Researcher: The surface this nanobody covers is a patch of helices, loops and strands, with many charged side chains, on a bacterial amidohydrolase-related domain-containing protein.

Target: MLPARAATRRIFDSHCHIIDHAFPIVPNQGYTPPHFPLDDYLGQTRPLGVVAGAIVSGSFHGFDQSYLKATLPKLGKSWVGVTQVPNDIPDAEIAQLADIGVRALRFNMFRGRIDSVDDLMTLAQRAHAAGRWHAEIYADAAALRPHVDRLAKLPQIVIDHLGMTEAGLPVVLDLVAAGAKIKATGFGRVKMDVPKALERIAAKSPDALVFGTDLPSTRAQRPFQPDDIALVERVLGPELAQKAFWDNGLALYRVPVTAG

Starting nanobody: QVQLQESGGGLVQPGGSLRLSCAASGYSIELNAFNWVRQAPGEGREWVSGINLITGSIYYADSVKGRFTIARDNVKNTLYLLMDSLKSDDTAVYYCARSTFMGRQVEFFEYWGQGTQVTVSS

Here is the predicted structure of the unmutated complex.
Amino acid sequence: MLPARAATRRIFDSHCHIIDHAFPIVPNQGYTPPHFPLDDYLGQTRPLGVVAGAIVSGSFHGFDQSYLKATLPKLGKSWVGVTQVPNDIPDAEIAQLADIGVRALRFNMFRGRIDSVDDLMTLAQRAHAAGRWHAEIYADAAALRPHVDRLAKLPQIVIDHLGMTEAGLPVVLDLVAAGAKIKATGFGRVKMDVPKALERIAAKSPDALVFGTDLPSTRAQRPFQPDDIALVERVLGPELAQKAFWDNGLALYRVPVTAG
Amino acid sequence: QVQLQESGGGLVQPGGSLRLSCAASGYSIELNAFNWVRQAPGEGREWVSGINLITGSIYYADSVKGRFTIARDNVKNTLYLLMDSLKSDDTAVYYCARSTFMGRQVEFFEYWGQGTQVTVSS
């Protein structure tokens, strides 16, 4: 069953993976994700009203950008990339990636690729200066508690998947108060009361939530479902849901207003 | 190129009102935040208020909330700061500034006007 009025609602999908085995794929802890190319993604999401979004590298992409370089030109200016890069990437390469539509870098602090916070801060600041990128952090937010004051000093951070755990929600709320954005994604991946988290984050800041599908839901206990869209609508009501589905993502990723 | 010019400053008595204007030229879809910042004599720059041009959300520093109001005129590409109930502590040079992200950390603001002096004295 489709969510309500998919034909009139526009969605910025803040978090999806394109997994095309024609490009480098790196197993992570014995896991190789199934093939999920661009056409499969679009086939699932266009009926839901997804017309813009951010294509995010997963752990299985490593530091490869070849798939982004192939995919982003096919999608046009409504679509951006989020990538992973080594700490020693030259500033010129960051600028070149920004020119092709990359807008952020992702730090995976959850699946055993934990960088030091010092390295994270340095790389995130360089990436902002060289490419106007923001930093996206995949972590159990409870583990971020000792680092909140430092992370809040970055020009923009994003916390993936609601911060993953119920214990992390207070940390997420402190980060939101400091300007962080929170991906309303991975509802079947997290261990928390999702409706409560959505409500509390939106109450802290109406600009904080950015919705996404997390397709193809690799390793998720429950994959993305269209009912996740309906949940956001019910919990937030029409004005805040519109921001979470569209306005907040356009603002964060700097996608043209006419992208819809 | 993005350029910003403030006007409307002046001398006013405590309790008085002023309207500042910031005329913006040059468009950039990457500069979604439009802000007012002030600098009192001998002080650092203090963020006062801002608007996210995409979401429409407006934010105020606690020190001015309830007394200052942001408004904008999209046709003239102009941001206003309506200041009421002015206090001596509001004496400062007021700047408008634009940035990529809506934040309060002035060190990340990318384009600045020249500033306009506001003096509140009896």

Modeller: Every structure here is computed, and every verdict on binding is a prediction from the modelled interface, with nothing measured. Numbering is sequential along each chain and follows no antibody scheme. Each mutant is compared with the best design so far, the reference.

Researcher: Is predicted binding gained or reduced with F101W, in CDR3?

Modeller: Gained, so this becomes the reference. The binder's Phe101 lies against target His128, His134, Pro155 and Gln156. Tryptophan keeps those contacts, reaches target Leu252 and hydrogen-bonds to its backbone. The larger ring and its NH donor probably explain the gain.

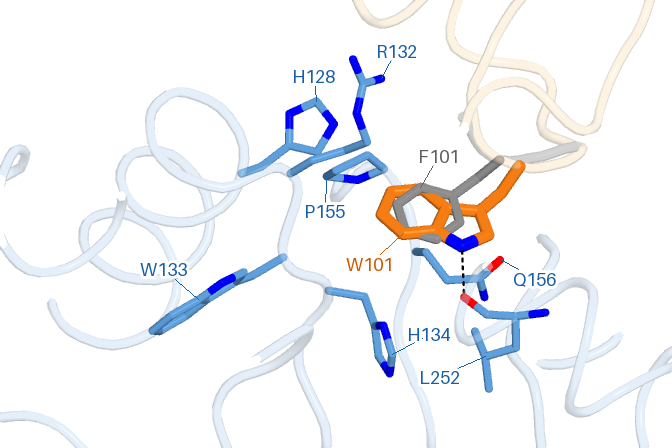
F101W near target His128, His134 and Leu252, with the old side chain gray, the new one orange and target residues blue. Only one of the repeated predictions is pictured each time, with dashes for its possible hydrogen bonds; the description keeps to bonds found in a majority of the models.

Researcher: Should T100P, next door, bind worse than the reference?

Modeller: No, it is predicted to bind better and is carried forward. Proline still touches target Arg132, but gives up threonine's hydrogen bond to it and contact with target Arg254. Meanwhile, binder Trp101 meets Arg254, and binder Gln105 hydrogen-bonds to the backbone of target Lys153. Proline's rigid ring may hold CDR3 in a favorable shape.

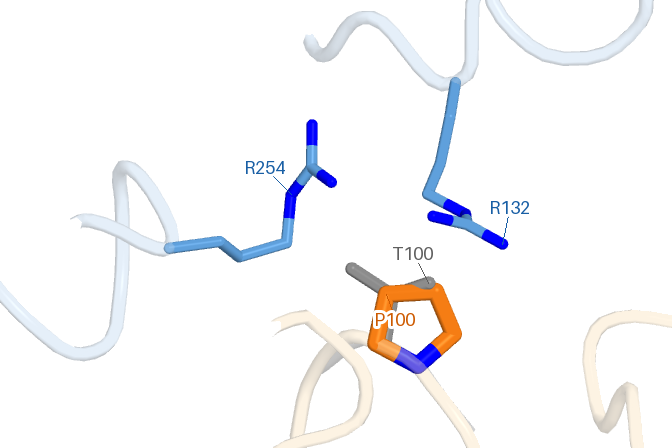
T100P beside target Arg132 and Arg254.

Researcher: Is binding enhanced by W101Y?

Modeller: No, predicted binding is greatly diminished, and the mutant has no reliable pose. Tyrosine may be unable to reproduce tryptophan's broad fit between target His128 and Leu252.

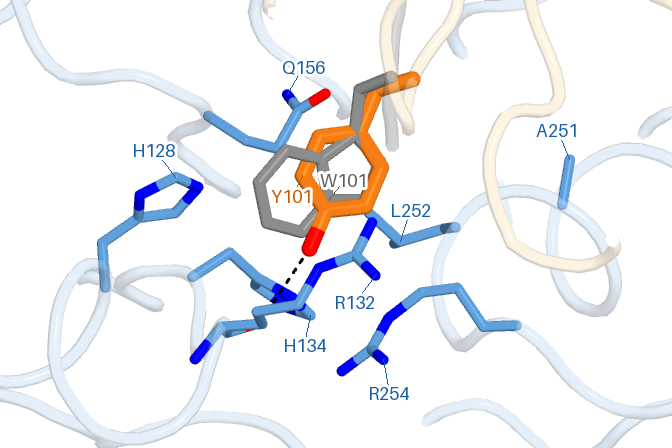
W101Y among target His128, His134, Gln156 and Leu252.

Researcher: Is N32D, in CDR1, better, worse or the same as the reference?

Modeller: Far worse in the prediction. Binder Asn32 hydrogen-bonds to the backbone of target Ala251, while the mutant cannot be placed with confidence. Aspartate is similar in size, but replaces an amide donor with a negative charge, probably a poor match for a backbone carbonyl.

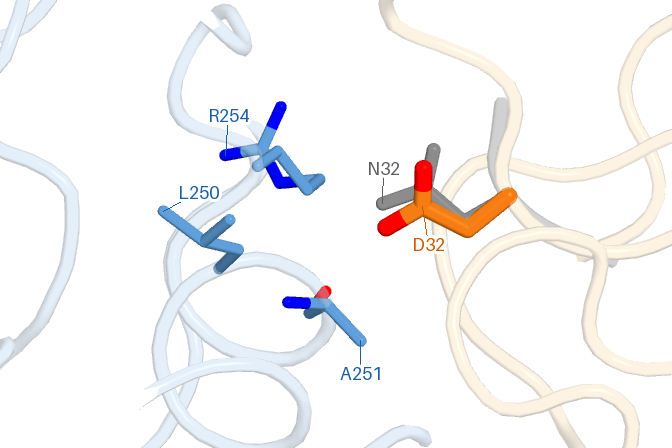
N32D laid onto the reference pose, near target Leu250, Ala251 and Arg254.

Researcher: Is binding gained or reduced with S57V, in CDR2?

Modeller: Sharply reduced, as modelled. Binder Ser57 hydrogen-bonds to target Asp207 and Lys243, whereas valine merely rests against target Pro206 and Asp207. Contacts shift elsewhere too, but the likely cost is losing a hydroxyl beside charged partners.

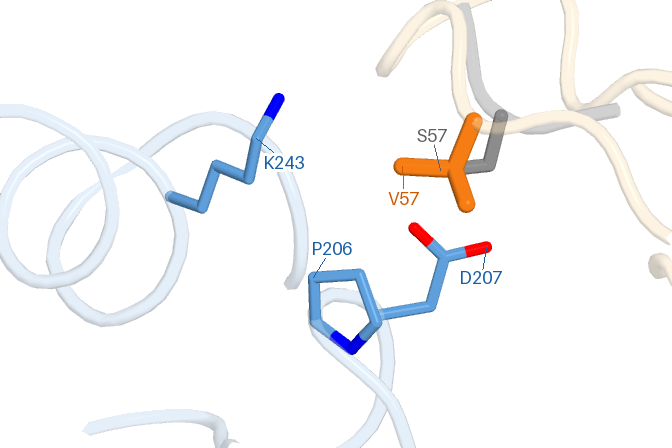
S57V beside target Pro206, Asp207 and Lys243.

Researcher: Should we expect I29D, in CDR1, to bind worse?

Modeller: No, it is predicted to bind about the same, and isoleucine stays. Both side chains touch target Pro256, which suggests that isoleucine's hydrophobic bulk adds little here.

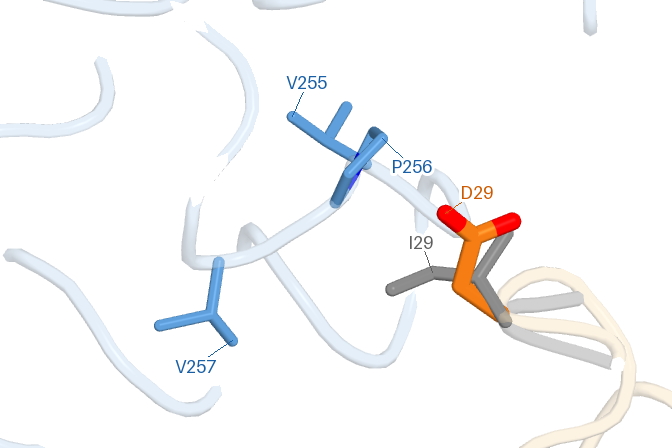
I29D near target Val255, Pro256 and Val257.

Researcher: Does I29Y enhance binding?

Modeller: Yes, predicted binding is enhanced, making this the reference. Where isoleucine meets only Pro256, tyrosine extends along the target's Arg254, Val255 and Pro256. Its broad ring probably covers this loop more fully. Binder Ile54 also gains contact with target Asp247.

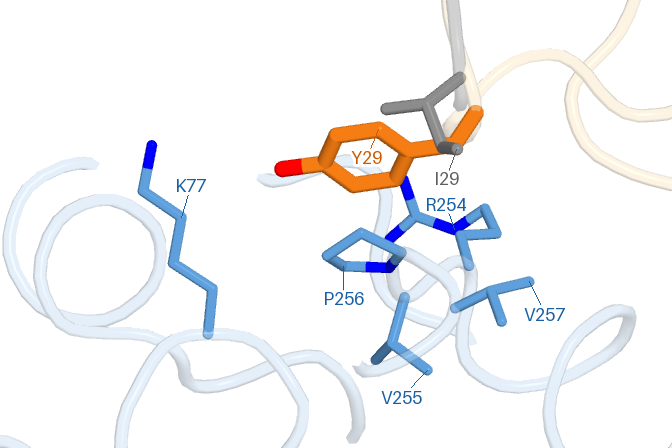
I29Y with target Lys77, Arg254, Val255 and Pro256.

Researcher: Is Y29E better, worse or the same?

Modeller: Worse, by prediction. Glutamate retains target Pro256 but lets go of Arg254 and Val255, consistent with the ring's wider coverage being what helps.

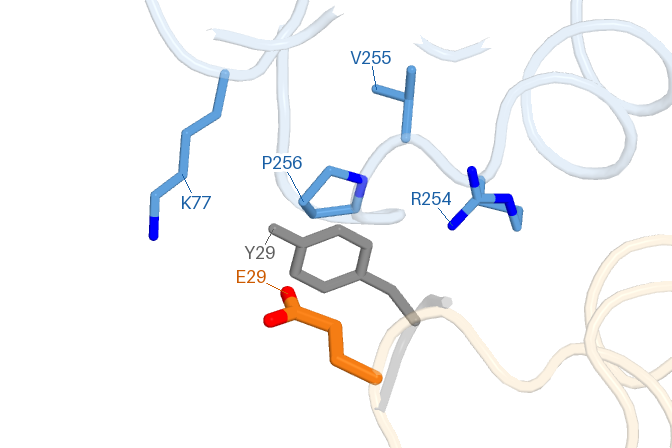
Y29E near target Arg254, Val255 and Pro256.

Researcher: Is binding gained or reduced with I58T, in CDR2?

Modeller: Neither; predicted binding is essentially unchanged, and the reference stands. Neither isoleucine nor threonine makes lasting contact with the target, although the binder residues on either side do.

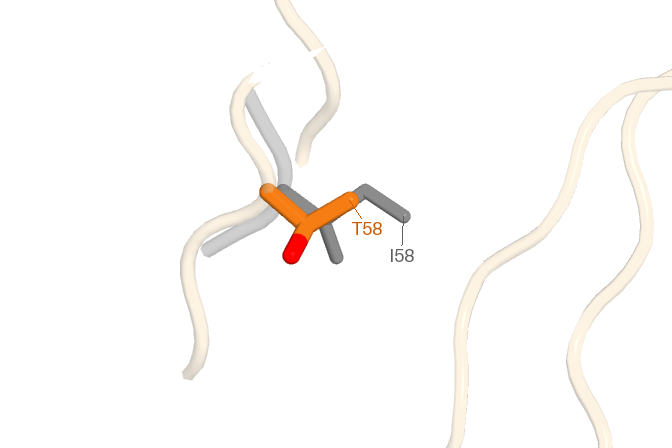
I58T, with no target residue close enough to draw.

Researcher: In deciding what to keep, should we expect W101M to bind worse than the reference?

Modeller: Yes, it is predicted to be far worse, with no dependable pose. Methionine is hydrophobic but slender and flexible. It probably cannot replace the flat ring against target His128, His134 and Pro155, and its side chain has no donor for the target's Leu252 backbone.

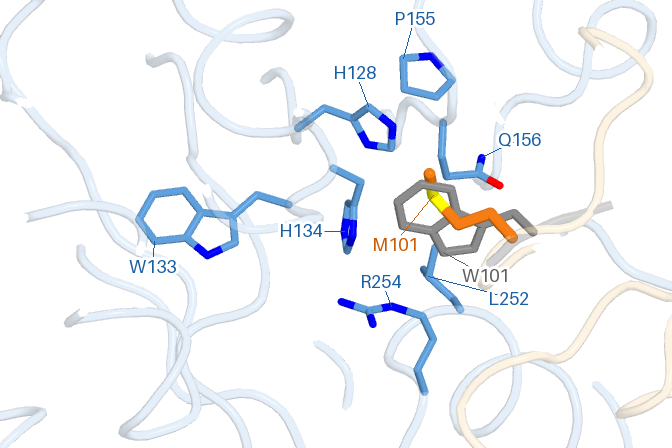
W101M laid onto the reference pose, among target His128, His134, Pro155 and Leu252.

Researcher: Is binding enhanced by W101L?

Modeller: No, it is predicted to fall steeply, and again no trustworthy placement emerges. Leucine has neither tryptophan's reach nor its ring NH, so hydrophobicity alone seems insufficient here.

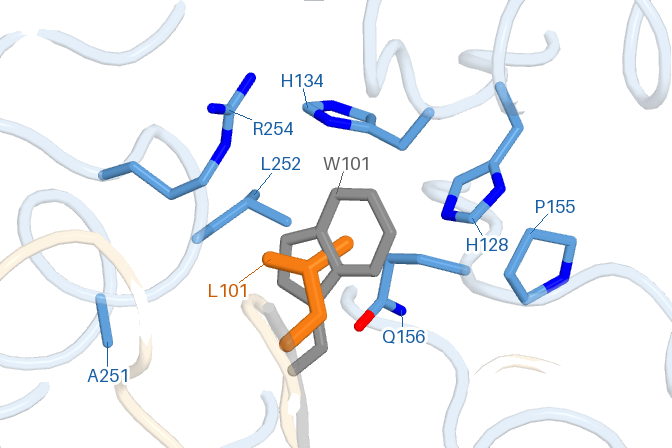
W101L near target His128, His134, Pro155 and Leu252.

Researcher: Does G103S, in CDR3, come out better, worse or the same?

Modeller: About the same in predicted binding, so glycine stays. Binder Gly103 has no persistent target contact, and serine only grazes target Pro155, apparently too lightly to matter.

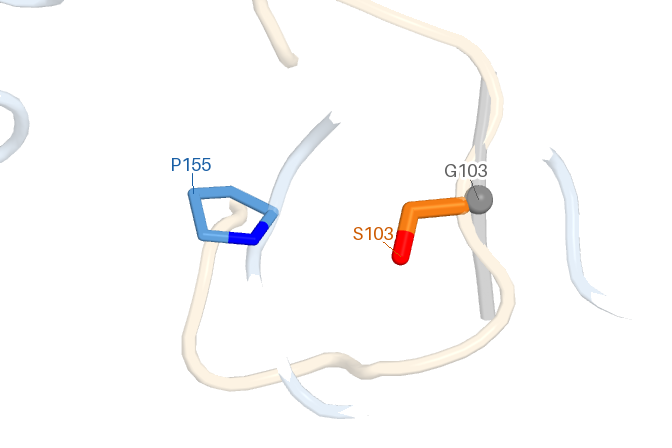
G103S beside target Pro155.

Researcher: With binder Tyr29 now present, is binding gained or reduced with N32D?

Modeller: Again greatly reduced in the prediction. Asparagine's hydrogen bond to the backbone of target Ala251 is still there in the reference, and the mutant has no convincing pose. The nearby tyrosine does not appear to compensate for the missing donor.

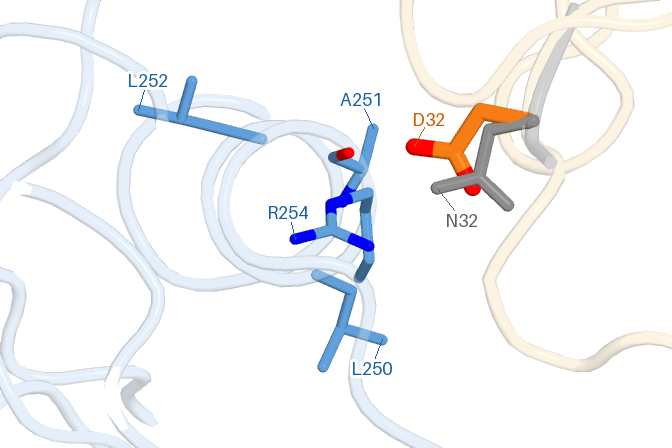
N32D laid onto the reference pose, near target Ala251, Leu252 and Arg254.

Researcher: Should Y29K bind worse than the reference?

Modeller: Yes, far worse, as computed. Lysine touches only target Pro256, losing Arg254 and Val255. Glutamate does the same at a smaller cost, so these contacts do not explain the difference. Repulsion from target Lys77 and Arg254 is one possibility.

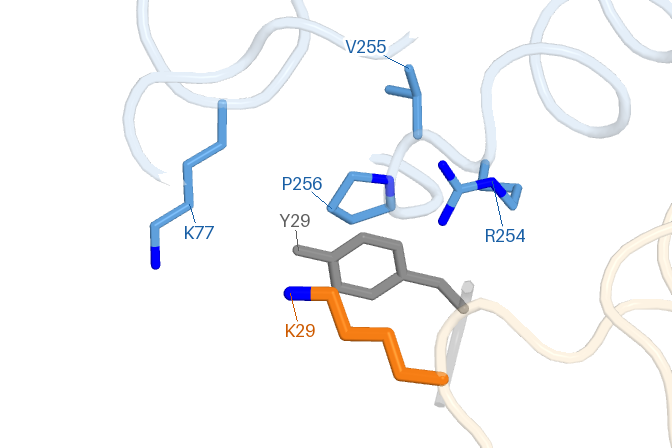
Y29K with target Lys77, Arg254, Val255 and Pro256.

Researcher: Is binding enhanced by W101Y on the current reference?

Modeller: No, predicted binding is diminished, though less severely than before. This time tyrosine settles into the site, keeping most of tryptophan's contacts and hydrogen-bonding to target His134 and the backbones of Arg132 and His134. It loses target Pro155 and the Leu252 backbone bond, while binder Ile54 loses target Asp247. The new bonds apparently do not repay those losses.

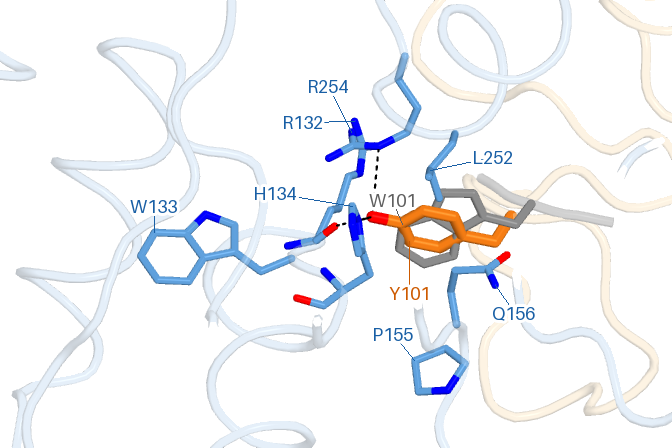
W101Y among target Arg132, His134, Pro155 and Leu252.

Researcher: Which design ranks best overall?

Modeller: The one carrying the substitutions F101W, T100P and I29Y. It is predicted to bind far better than the start, and its interface is modelled with confidence.

Final nanobody: QVQLQESGGGLVQPGGSLRLSCAASGYSYELNAFNWVRQAPGEGREWVSGINLITGSIYYADSVKGRFTIARDNVKNTLYLLMDSLKSDDTAVYYCARSPWMGRQVEFFEYWGQGTQVTVSS

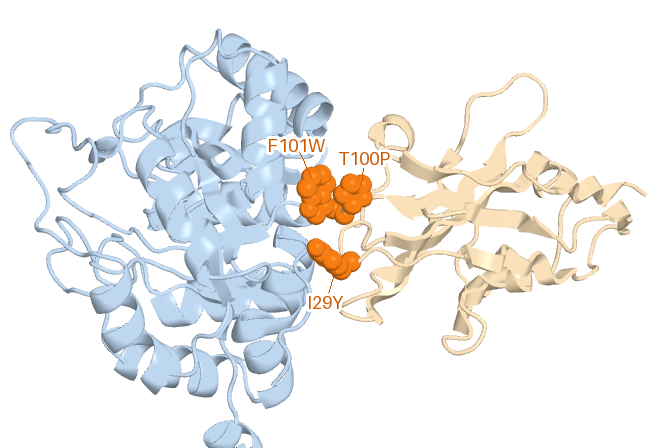
The whole final complex, with the target pale blue, the binder pale orange and side chains that differ from the start as orange spheres.

Researcher: What does this target want from a binder?

Modeller: In CDR3, the predictions favor tryptophan at 101, spanning target His128, His134 and Pro155 and bonding to the Leu252 backbone, with proline at 100 beside it. In CDR1, they favor tyrosine at 29 along the target's Arg254 to Pro256 loop, and asparagine's amide at 32 facing target Ala251. In CDR2, they favor serine's small hydroxyl at 57, which joins binder Thr55 and Tyr59 in bonding to target Asp207. Binder Glu30 and Glu110 form salt bridges with target Arg132, though no mutant tests them.

Binder positions 58 and 103 tolerate the substitutions tried. The predictions argue against smaller side chains at 101, aspartate at 32, valine at 57, and trading the ring at 29 for a charged side chain, especially lysine.